The target is a carrier domain-containing protein from Brevibacillus; the chain shown may be one domain of it.

Target sequence: MGTTNSADYGLVIKNDLAEIIKSHYGQEVDPASISNDLDIIKQYNLDSIVIMELLVTIEKRFDIQIEDDELSSELVRTIHTVVTYIQSKKR

Starting binder, a nanobody: QVQLQESGGGLVQPGGSLRLSCAASGSISSIDLVGWYRQAPGKQREPVAISVRGSITVYAEPVKGRFTISRDNAQNKVYLQMNSLKPEDTAVYYCWLKDMDTMENSWGQGTQVTVSS

This is the structural model for those sequences.
Amino acid sequence: MGTTNSADYGLVIKNDLAEIIKSHYGQEVDPASISNDLDIIKQYNLDSIVIMELLVTIEKRFDIQIEDDELSSELVRTIHTVVTYIQSKKR
Amino acid sequence: QVQLQESGGGLVQPGGSLRLSCAASGSISSIDLVGWYRQAPGKQREPVAISVRGSITVYAEPVKGRFTISRDNAQNKVYLQMNSLKPEDTAVYYCWLKDMDTMENSWGQGTQVTVSS
Repeated sequence: MGTTNSADYGLVIKNDLAEIIKSHYGQEVDPASISNDLDIIKQYNLDSIVIMELLVTIEKRFDIQIEDDELSSELVRTIHTVVTYIQSKKR
Repeated sequence: QVQLQESGGGLVQPGGSLRLSCAASGSISSIDLVGWYRQAPGKQREPVAISVRGSITVYAEPVKGRFTISRDNAQNKVYLQMNSLKPEDTAVYYCWLKDMDTMENSWGQGTQVTVSS
């Protein structure tokens, strides 16, 4: 069974997000508890620096290129938004 | 393995300026994420400034307009110019980079900045 479908992408992103939050804010987050529709910027009070780190992490993790003019907090507002964006880049 | 060493910290009066320097033991020209963090006494470490891809800079809100991050890729150095310093800026300042091939963070040992009248 492949691991690159949308459910797999979501879990990978949640794991990366939890590690970034722990590394930068010292907060423990269970990745499985993150709803795909949750506003993660608001829930975790993500600042612009952490948002940029998450975007670059996604770029590397999924082997996509996010153009400088696409780098926006709106890309990562929810796990669903991130997954949808990644899928659009891989077609 | 890249090692990072900060310098340039010290004691300064409010309104003063300092320039922090971070020397890397290896090339930083291909490193997408380099930055500065700080940790005040009794507080958690917080991000201050980040350079993304060498073309984009992002600053924490309390330091916008006062601090400037820059790189010198030829000398493998990262700088933080700190102007209009306030007592609230008192902290140990850490240089940081993230290796996107390994997803590992590298941290310097820190340099103390004290802003006091």

Residue numbers run sequentially along each chain as shown, not by an antibody numbering scheme. Both the structures and the effects reported here are computed, not measured: each effect rests on an interface score from a structure prediction model.

The site lies mainly on two stretches of target helix. One carries Glu19, Ile20, Lys22, Ser23, His24 and Tyr25; the other runs from Ser48 to Arg61. Down the second, Ile49, Met52 and Val56 offer a greasy strip, flanked by the acidic Glu53 and Glu59 and the basic Lys60 and Arg61. In the starting model, the binder's Leu33 (CDR1) and its Ile50, Val52 and Val58 (CDR2) cover parts of this strip. Arg53 (CDR2) forms salt bridges with target Glu59 and Asp68. In CDR3, Lys98 pairs with Glu53 and Asp101 with Lys60, while Met100 and Met103 pack near Thr57 and Lys60. Each variant below changes the best design so far, the incumbent.

## Variant 1: CDR2 positions 56 and 58

Histidine replaces both Ile56 and Val58. If these mutations are made, the binder is predicted to bind the target equally well, and the incumbent stays. Ile56 packs on target Asp68; His56 keeps that contact and adds a hydrogen bond. Val58 packs on Ser48, Ile49 and Met52, whereas His58 keeps only Met52. The polar gain may offset the lost packing, but the pair cannot be separated.

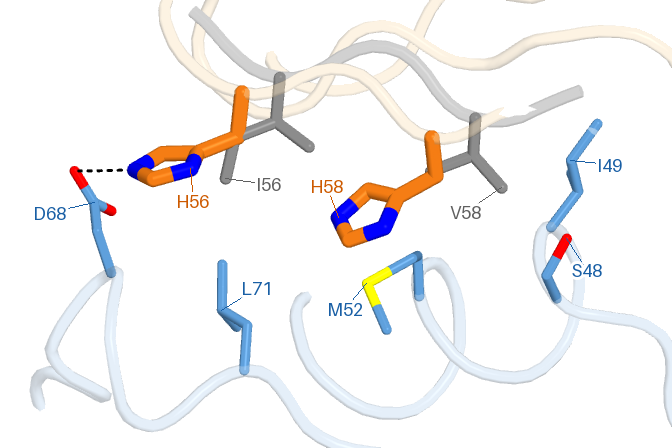
Histidine in place of Val58 and Ile56, near target Ser48, Ile49, Met52, Asp68 and Leu71, with old side chains gray, new ones orange and target residues blue. These views use one predicted model apiece and draw its polar contacts as dashes; the description keeps to bonds found in a majority of the models.

## Variant 2: CDR3 position 101

The binder is changed by glutamate in place of Asp101. What follows for predicted binding is no net effect, and the incumbent stays. Asp101 forms a salt bridge with target Lys60, and so does the longer Glu101. Retaining the negative charge probably explains the neutral result, although Val52 loses its packing on target Met52.

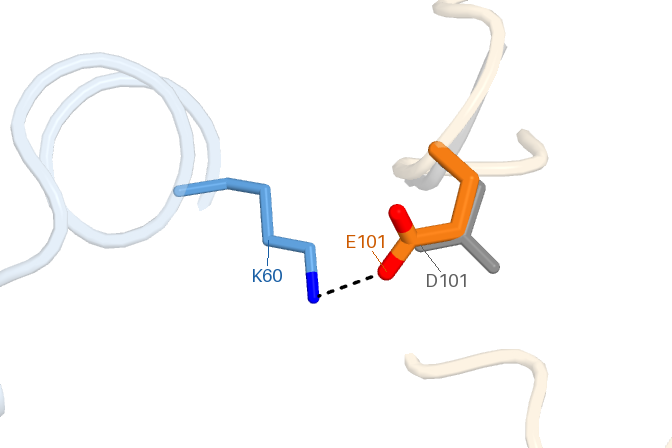
Glutamate in place of Asp101, near target Lys60.

## Variant 3: positions 33 and 56

With tyrosine in place of Leu33 and leucine in place of Ile56, the binder may well bind the target far less avidly, by prediction. The incumbent stays. Leu33, in CDR1, packs on target Glu53 and Val56, and Ile56 packs on Asp68. The model finds no reliable placement for the changed binder, so there are no new contacts to interpret. The larger, more polar tyrosine may fit poorly among Leu33's neighbors, but the leucine at 56 could also contribute.

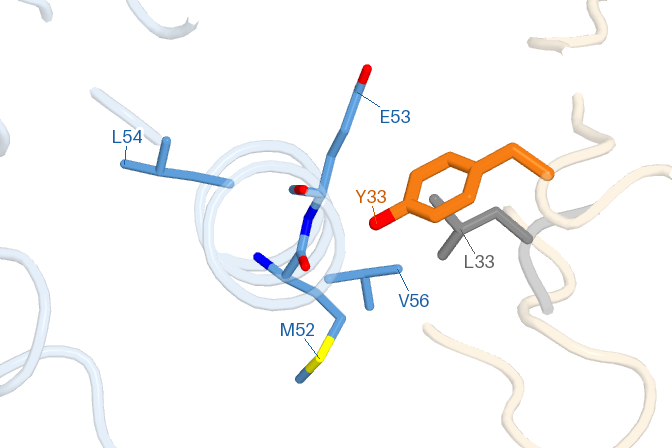
Tyrosine in place of Leu33, near target Met52, Glu53, Leu54 and Val56.

## Variant 4: positions 55 and 105

The predicted binding call for alanine in place of Ser55 together with arginine in place of Asn105 is a gain, and this variant becomes the incumbent. Ser55, in CDR2, makes only slight contact with target Asp68, and Ala55 makes no lasting one. Asn105, in CDR3, grazes Ser23 and Glu53; Arg105 forms salt bridges with Glu19 and Glu53 and a hydrogen bond to Ser23. A positive charge between two glutamates is the likelier source of the gain, though the pair is scored together. The binder's Asp32 also comes to pack on Val56.

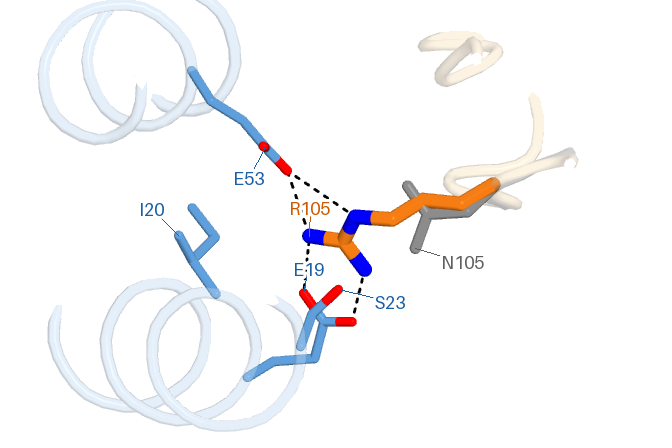
Arginine in place of Asn105, near target Glu19, Ile20, Ser23 and Glu53.

## Variant 5: CDR3 positions 96 and 105

Lysine replaces Trp96 and methionine replaces Arg105. The predicted affinity shows a decline from the incumbent, which stays. Trp96 has only a light contact with target Glu53; Lys96 forms a salt bridge with it and a hydrogen bond to Ser23. Met105 packs on Glu19 and Ser23 but gives up both salt bridges of Arg105. The new lysine apparently does not make up for that loss, and Leu33 also loses its packing on Val56. The two mutations' shares remain unknown.

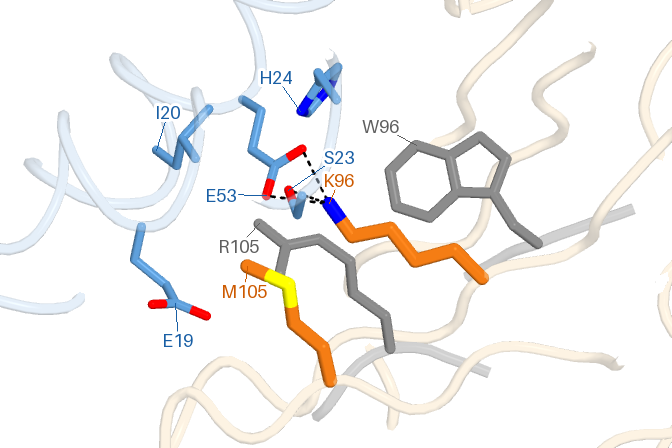
Methionine in place of Arg105 and lysine in place of Trp96, near target Glu19, Ile20, Ser23, His24 and Glu53.

## Variant 6: CDR3 position 101

For lysine in place of Asp101, the predicted interface score is likely equal to that of the incumbent, which stays. The mutation reverses the charge facing target Lys60: the salt bridge disappears, and Lys101 makes no stable contact of its own. Elsewhere, the side chain of Gln44 gains a hydrogen bond to the backbone of Tyr25, while Val58 loses Met52. The Asp101 salt bridge therefore seems to contribute little overall.

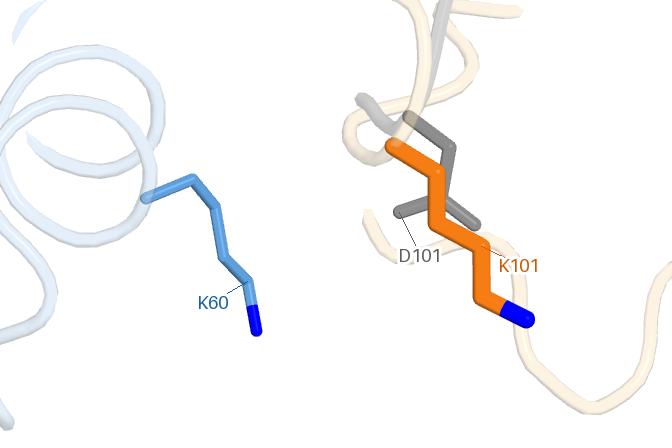
Lysine in place of Asp101, near target Lys60.

## Variant 7: CDR3 position 105

If aspartate is put in place of Arg105, the binder is predicted to bind the target worse. The incumbent stays. Arg105 holds target Glu19 and Glu53 through salt bridges and Ser23 through a hydrogen bond; Asp105 only brushes Ser23. A negative side chain cannot pair with the two glutamates, which likely accounts for the drop. Packing by Asp32 on Val56 and by Ile56 on Asp68 is lost as well.

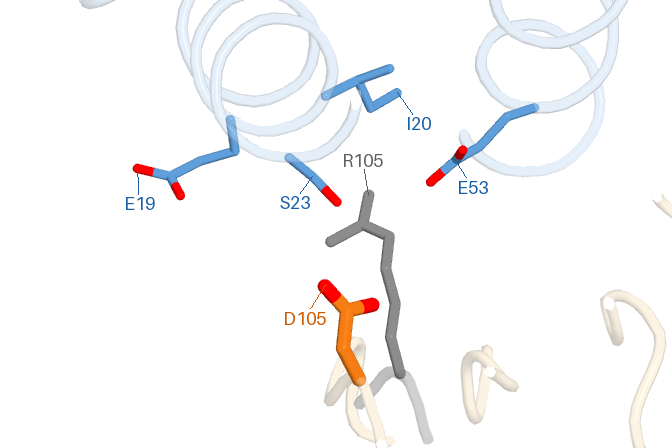
Aspartate in place of Arg105, near target Glu19, Ile20, Ser23 and Glu53.

## Variant 8: CDR3 positions 98 and 105

The binder is changed by phenylalanine in place of Lys98 and tyrosine in place of Arg105. What follows for predicted binding is a large impairment, and the incumbent stays. Lys98 packs on and pairs with target Glu53, whereas Phe98 only grazes Thr57. Tyr105 packs on Ser23 and Glu53 and hydrogen-bonds to Glu53, but it carries no positive charge. Two basic residues are thus removed from an acidic patch, a plausible cause, though their effects cannot be divided. New framework contacts from Arg45 and Pro47 do not rescue the variant.

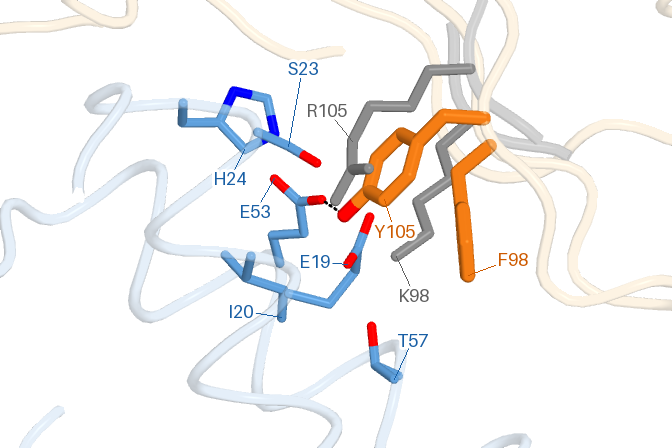
Tyrosine in place of Arg105 and phenylalanine in place of Lys98, near target Glu19, Ile20, Ser23, His24, Glu53 and Thr57.

## Variant 9: CDR1 position 33

With tryptophan in place of Leu33, the binder may well bind the target far less avidly, according to the model. The incumbent stays. Leu33 packs on target Glu53 and Val56, but the model gives no dependable position for Trp33. Tryptophan is much bulkier than leucine, so crowding is a reasonable inference, though no contacts confirm it.

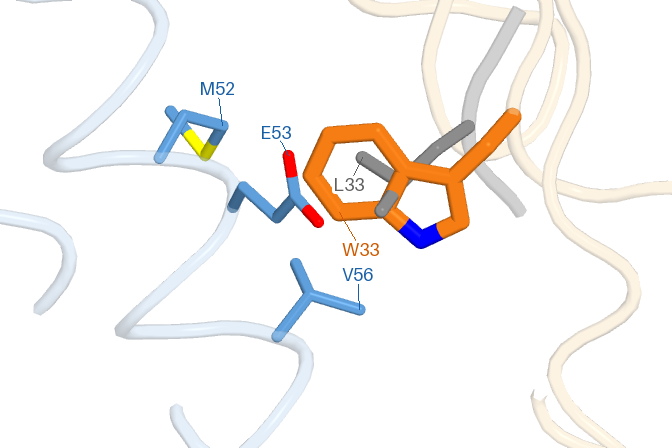
Tryptophan in place of Leu33, near target Met52, Glu53 and Val56.

## Variant 10: positions 50 and 105

The predicted binding call for proline in place of Ile50 and glycine in place of Arg105 is a loss, and the incumbent stays. Ile50, in CDR2, packs on target Ile49; Pro50 reaches Ser48, Ile49 and Met52. Gly105, with no side chain to offer, keeps none of Arg105's contacts with Glu19, Glu53 and Ser23. The extra packing at 50 evidently does not offset the whole change, but the effect of proline alone is unknown.

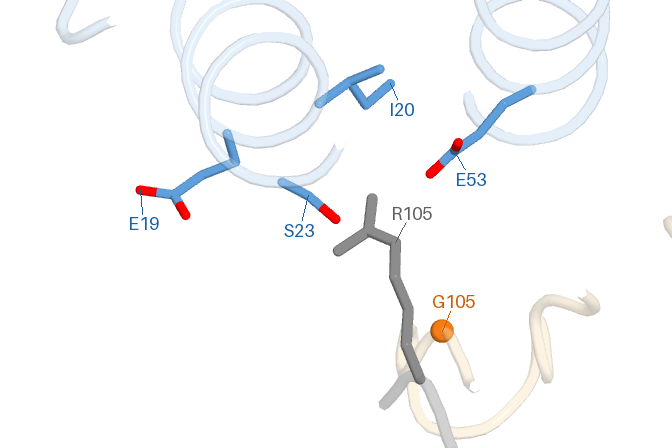
Glycine in place of Arg105, near target Glu19, Ile20, Ser23 and Glu53.

## Variant 11: CDR3 position 105

Threonine replaces Arg105, and the predicted affinity shows a decline from the incumbent, which stays. The short, uncharged Thr105 has only a faint contact with target Ser23, and the salt bridges with Glu19 and Glu53 are gone. Loss of both reach and charge is the likely reason. Asp32 and Val58 also lose packing on Val56 and Met52, respectively.

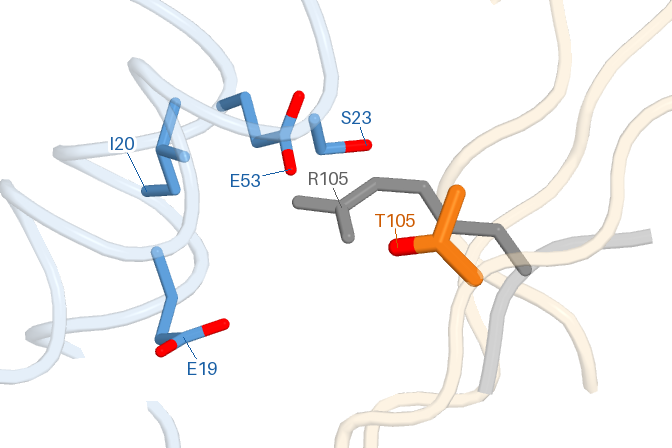
Threonine in place of Arg105, near target Glu19, Ile20, Ser23 and Glu53.

## Variant 12: CDR3 position 98

For tyrosine in place of Lys98, the predicted interface score is likely worse than that of the incumbent, which stays. Lys98 both packs on target Glu53 and forms a salt bridge with it; Tyr98 keeps the packing alone. The missing positive charge probably matters most. New contacts from Gln44 to the backbone of Tyr25 and from Trp96 to His24 do not compensate.

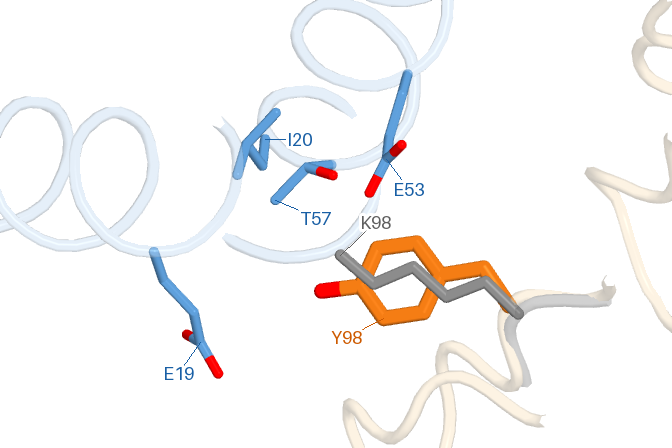
Tyrosine in place of Lys98, near target Glu19, Ile20, Glu53 and Thr57.

## Variant 13: CDR3 position 103

If phenylalanine is put in place of Met103, the binder is predicted to bind the target better, and this variant becomes the incumbent. Met103 lies loosely against target Thr57, Lys60 and Arg61, while Phe103 packs on all three. A broad aromatic ring likely covers this patch more fully. The binding pose also shifts: Pro47 gains Tyr25 and Ile50 gains Glu53, while Tyr37 gives up His24.

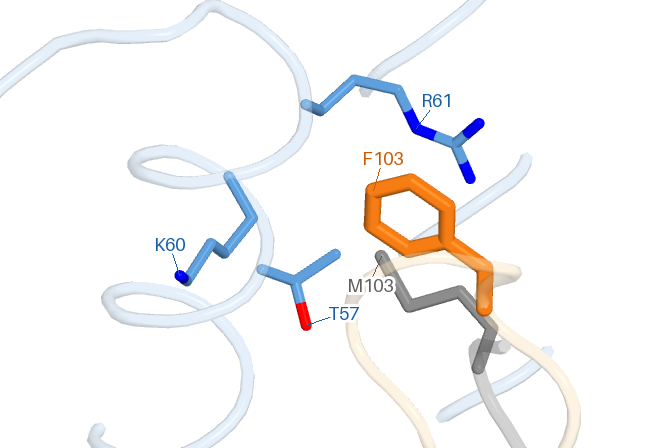
Phenylalanine in place of Met103, near target Thr57, Lys60 and Arg61.

## Variant 14: CDR3 position 105

The binder is changed by glutamate in place of Arg105. What follows for predicted binding is a large impairment, and the incumbent stays. Glu105 keeps a hydrogen bond to target Ser23 but loses both salt bridges and sits close to Glu53, where like charges should repel. Lys98 also loses its salt bridge with Glu19.

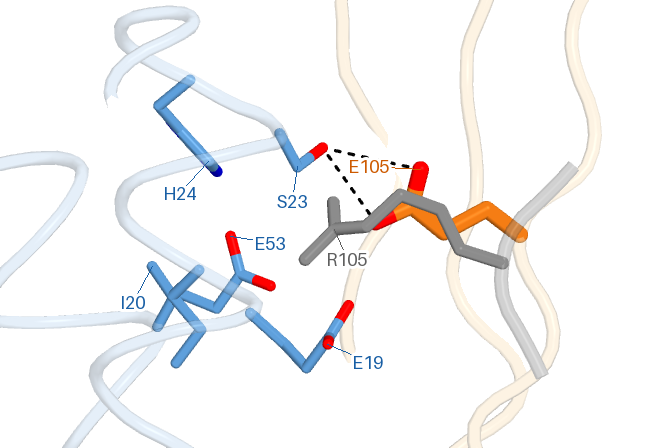
Glutamate in place of Arg105, near target Glu19, Ile20, Ser23, His24 and Glu53.

## Variant 15: CDR3 position 105

With leucine in place of Arg105, the binder may well bind the target far less avidly, by prediction. The incumbent stays. Leu105 barely meets target Ser23 and cannot pair with Glu19 or Glu53. A greasy side chain appears to be a poor substitute for a charged one here. The Lys98 salt bridge with Glu19 is lost too.

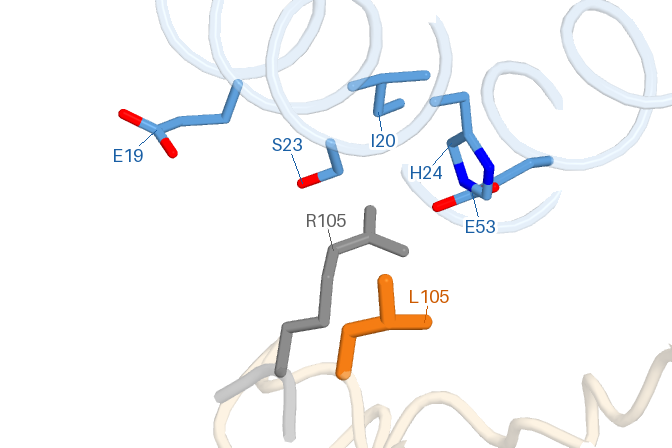
Leucine in place of Arg105, near target Glu19, Ile20, Ser23, His24 and Glu53.

## Variant 16: CDR3 position 105

The predicted binding call for aspartate in place of Arg105, now alongside Phe103, is a large loss. The incumbent stays. Asp105 hydrogen-bonds to target Ser23 but lies near the like-charged Glu53, and both salt bridges vanish. Charge repulsion is the probable reason. Tyr37 regains His24, without rescuing the variant.

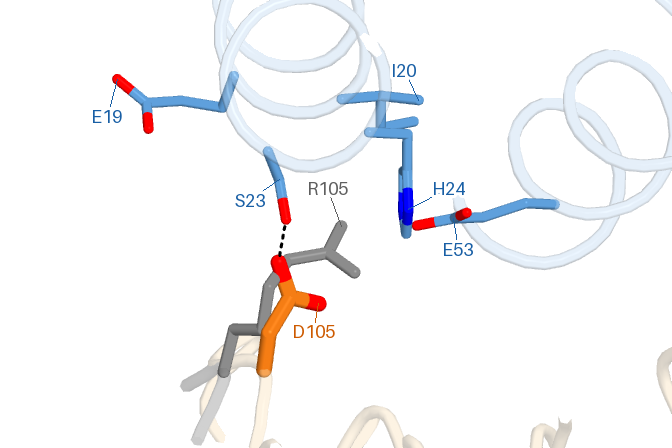
Aspartate in place of Arg105, near target Glu19, Ile20, Ser23, His24 and Glu53.

## Variant 17: CDR2 position 52

Leucine replaces Val52, and the predicted affinity shows an improvement over the incumbent; this variant takes its place. Val52 packs on target Val56, while Leu52 packs on Met52. The slightly larger greasy side chain may suit this strip better, although the contacts show an exchange rather than a clear increase.

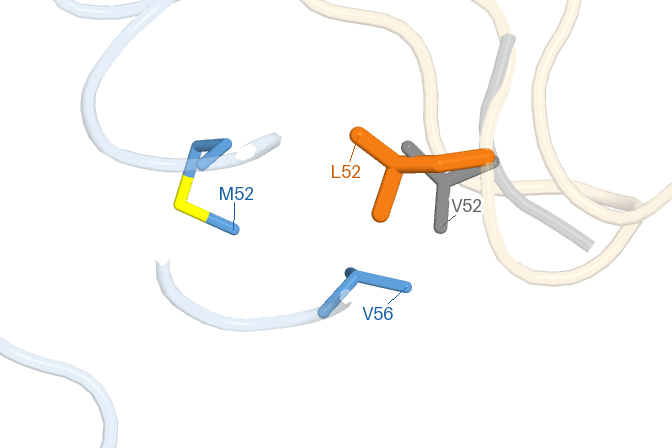
Leucine in place of Val52, near target Met52 and Val56.

## Variant 18: CDR3 position 98

For phenylalanine in place of Lys98, the predicted interface score is likely far worse than that of the incumbent, which stays. Lys98 forms salt bridges with target Glu19 and Glu53; Phe98 packs on Glu53 and Val56 instead. Packing apparently cannot replace the positive charge. Arg45 and Pro47 also lose framework contacts with the first helix stretch.

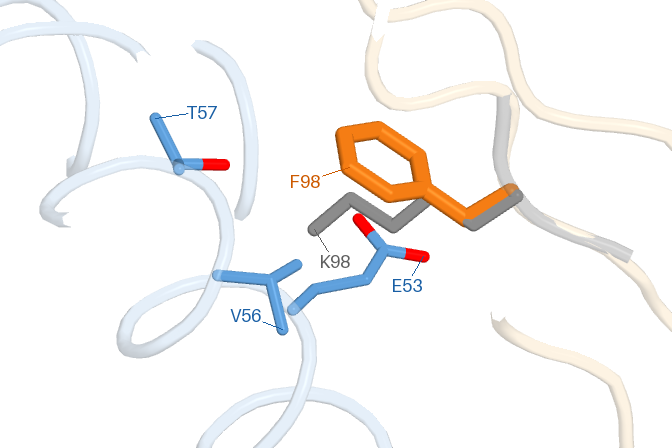
Phenylalanine in place of Lys98, near target Glu53, Val56 and Thr57, with the old binder laid onto the new pose.

## Variant 19: CDR2 position 53

If tryptophan is put in place of Arg53, the binder is predicted to bind the target better, and this variant becomes the incumbent. Arg53 forms salt bridges with target Glu59 and Asp68; Trp53 gives them up and packs on Val56. Greasy aromatic contact may be worth more here than those charge pairs. Met100 gains a hydrogen bond from its backbone to Lys60, while Lys98 loses Glu19.

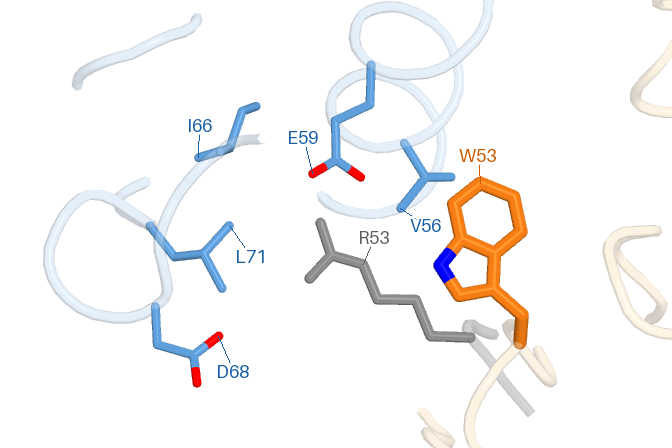
Tryptophan in place of Arg53, near target Val56, Glu59, Ile66, Asp68 and Leu71.

## The resulting design

The last incumbent is the best design overall, with a predicted interface far better than that of the starting binder. It carries Leu52, Trp53, Ala55, Phe103 and Arg105.

Final binder: QVQLQESGGGLVQPGGSLRLSCAASGSISSIDLVGWYRQAPGKQREPVAISLWGAITVYAEPVKGRFTISRDNAQNKVYLQMNSLKPEDTAVYYCWLKDMDTFERSWGQGTQVTVSS

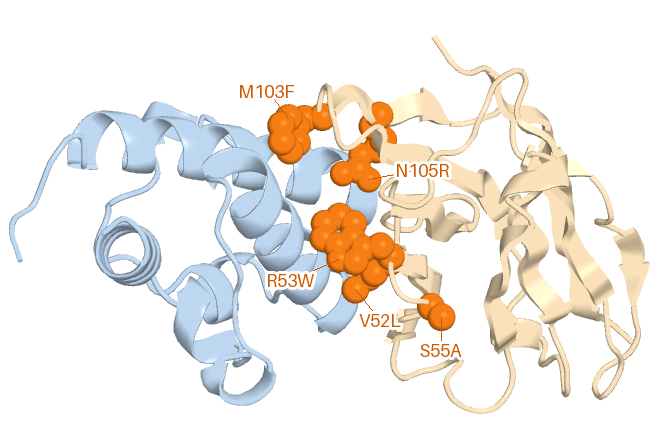
The whole final complex, with the target pale blue, the binder pale orange and the side chains that differ from the start shown as orange spheres.

## What this target wants from a binder

The predictions favor a positive charge at binder position 105, facing target Glu19 and Glu53. Every replacement of Arg105 scores worse, whether acidic, greasy, small or polar, although three of them come with a second mutation. Lysine at 98 is similarly favored beside Glu53: tyrosine and phenylalanine each score worse there on their own.

Along Ile49, Met52 and Val56, the predictions favor greasy side chains, with leucine at 52 and tryptophan at 53. Leucine at 33 is best left alone, since tryptophan fails there by itself and tyrosine fails in a pair. Phenylalanine at 103 suits the patch formed by Thr57, Lys60 and Arg61.

Position 101 is tolerant: aspartate, glutamate and lysine score about alike. Histidines at 56 and 58 are neutral as a pair, and the separate effects of alanine at 55 and proline at 50 remain open. Above all, the predictions advise against placing acidic side chains near Glu19 and Glu53, or trading the basic residues there for greasy ones.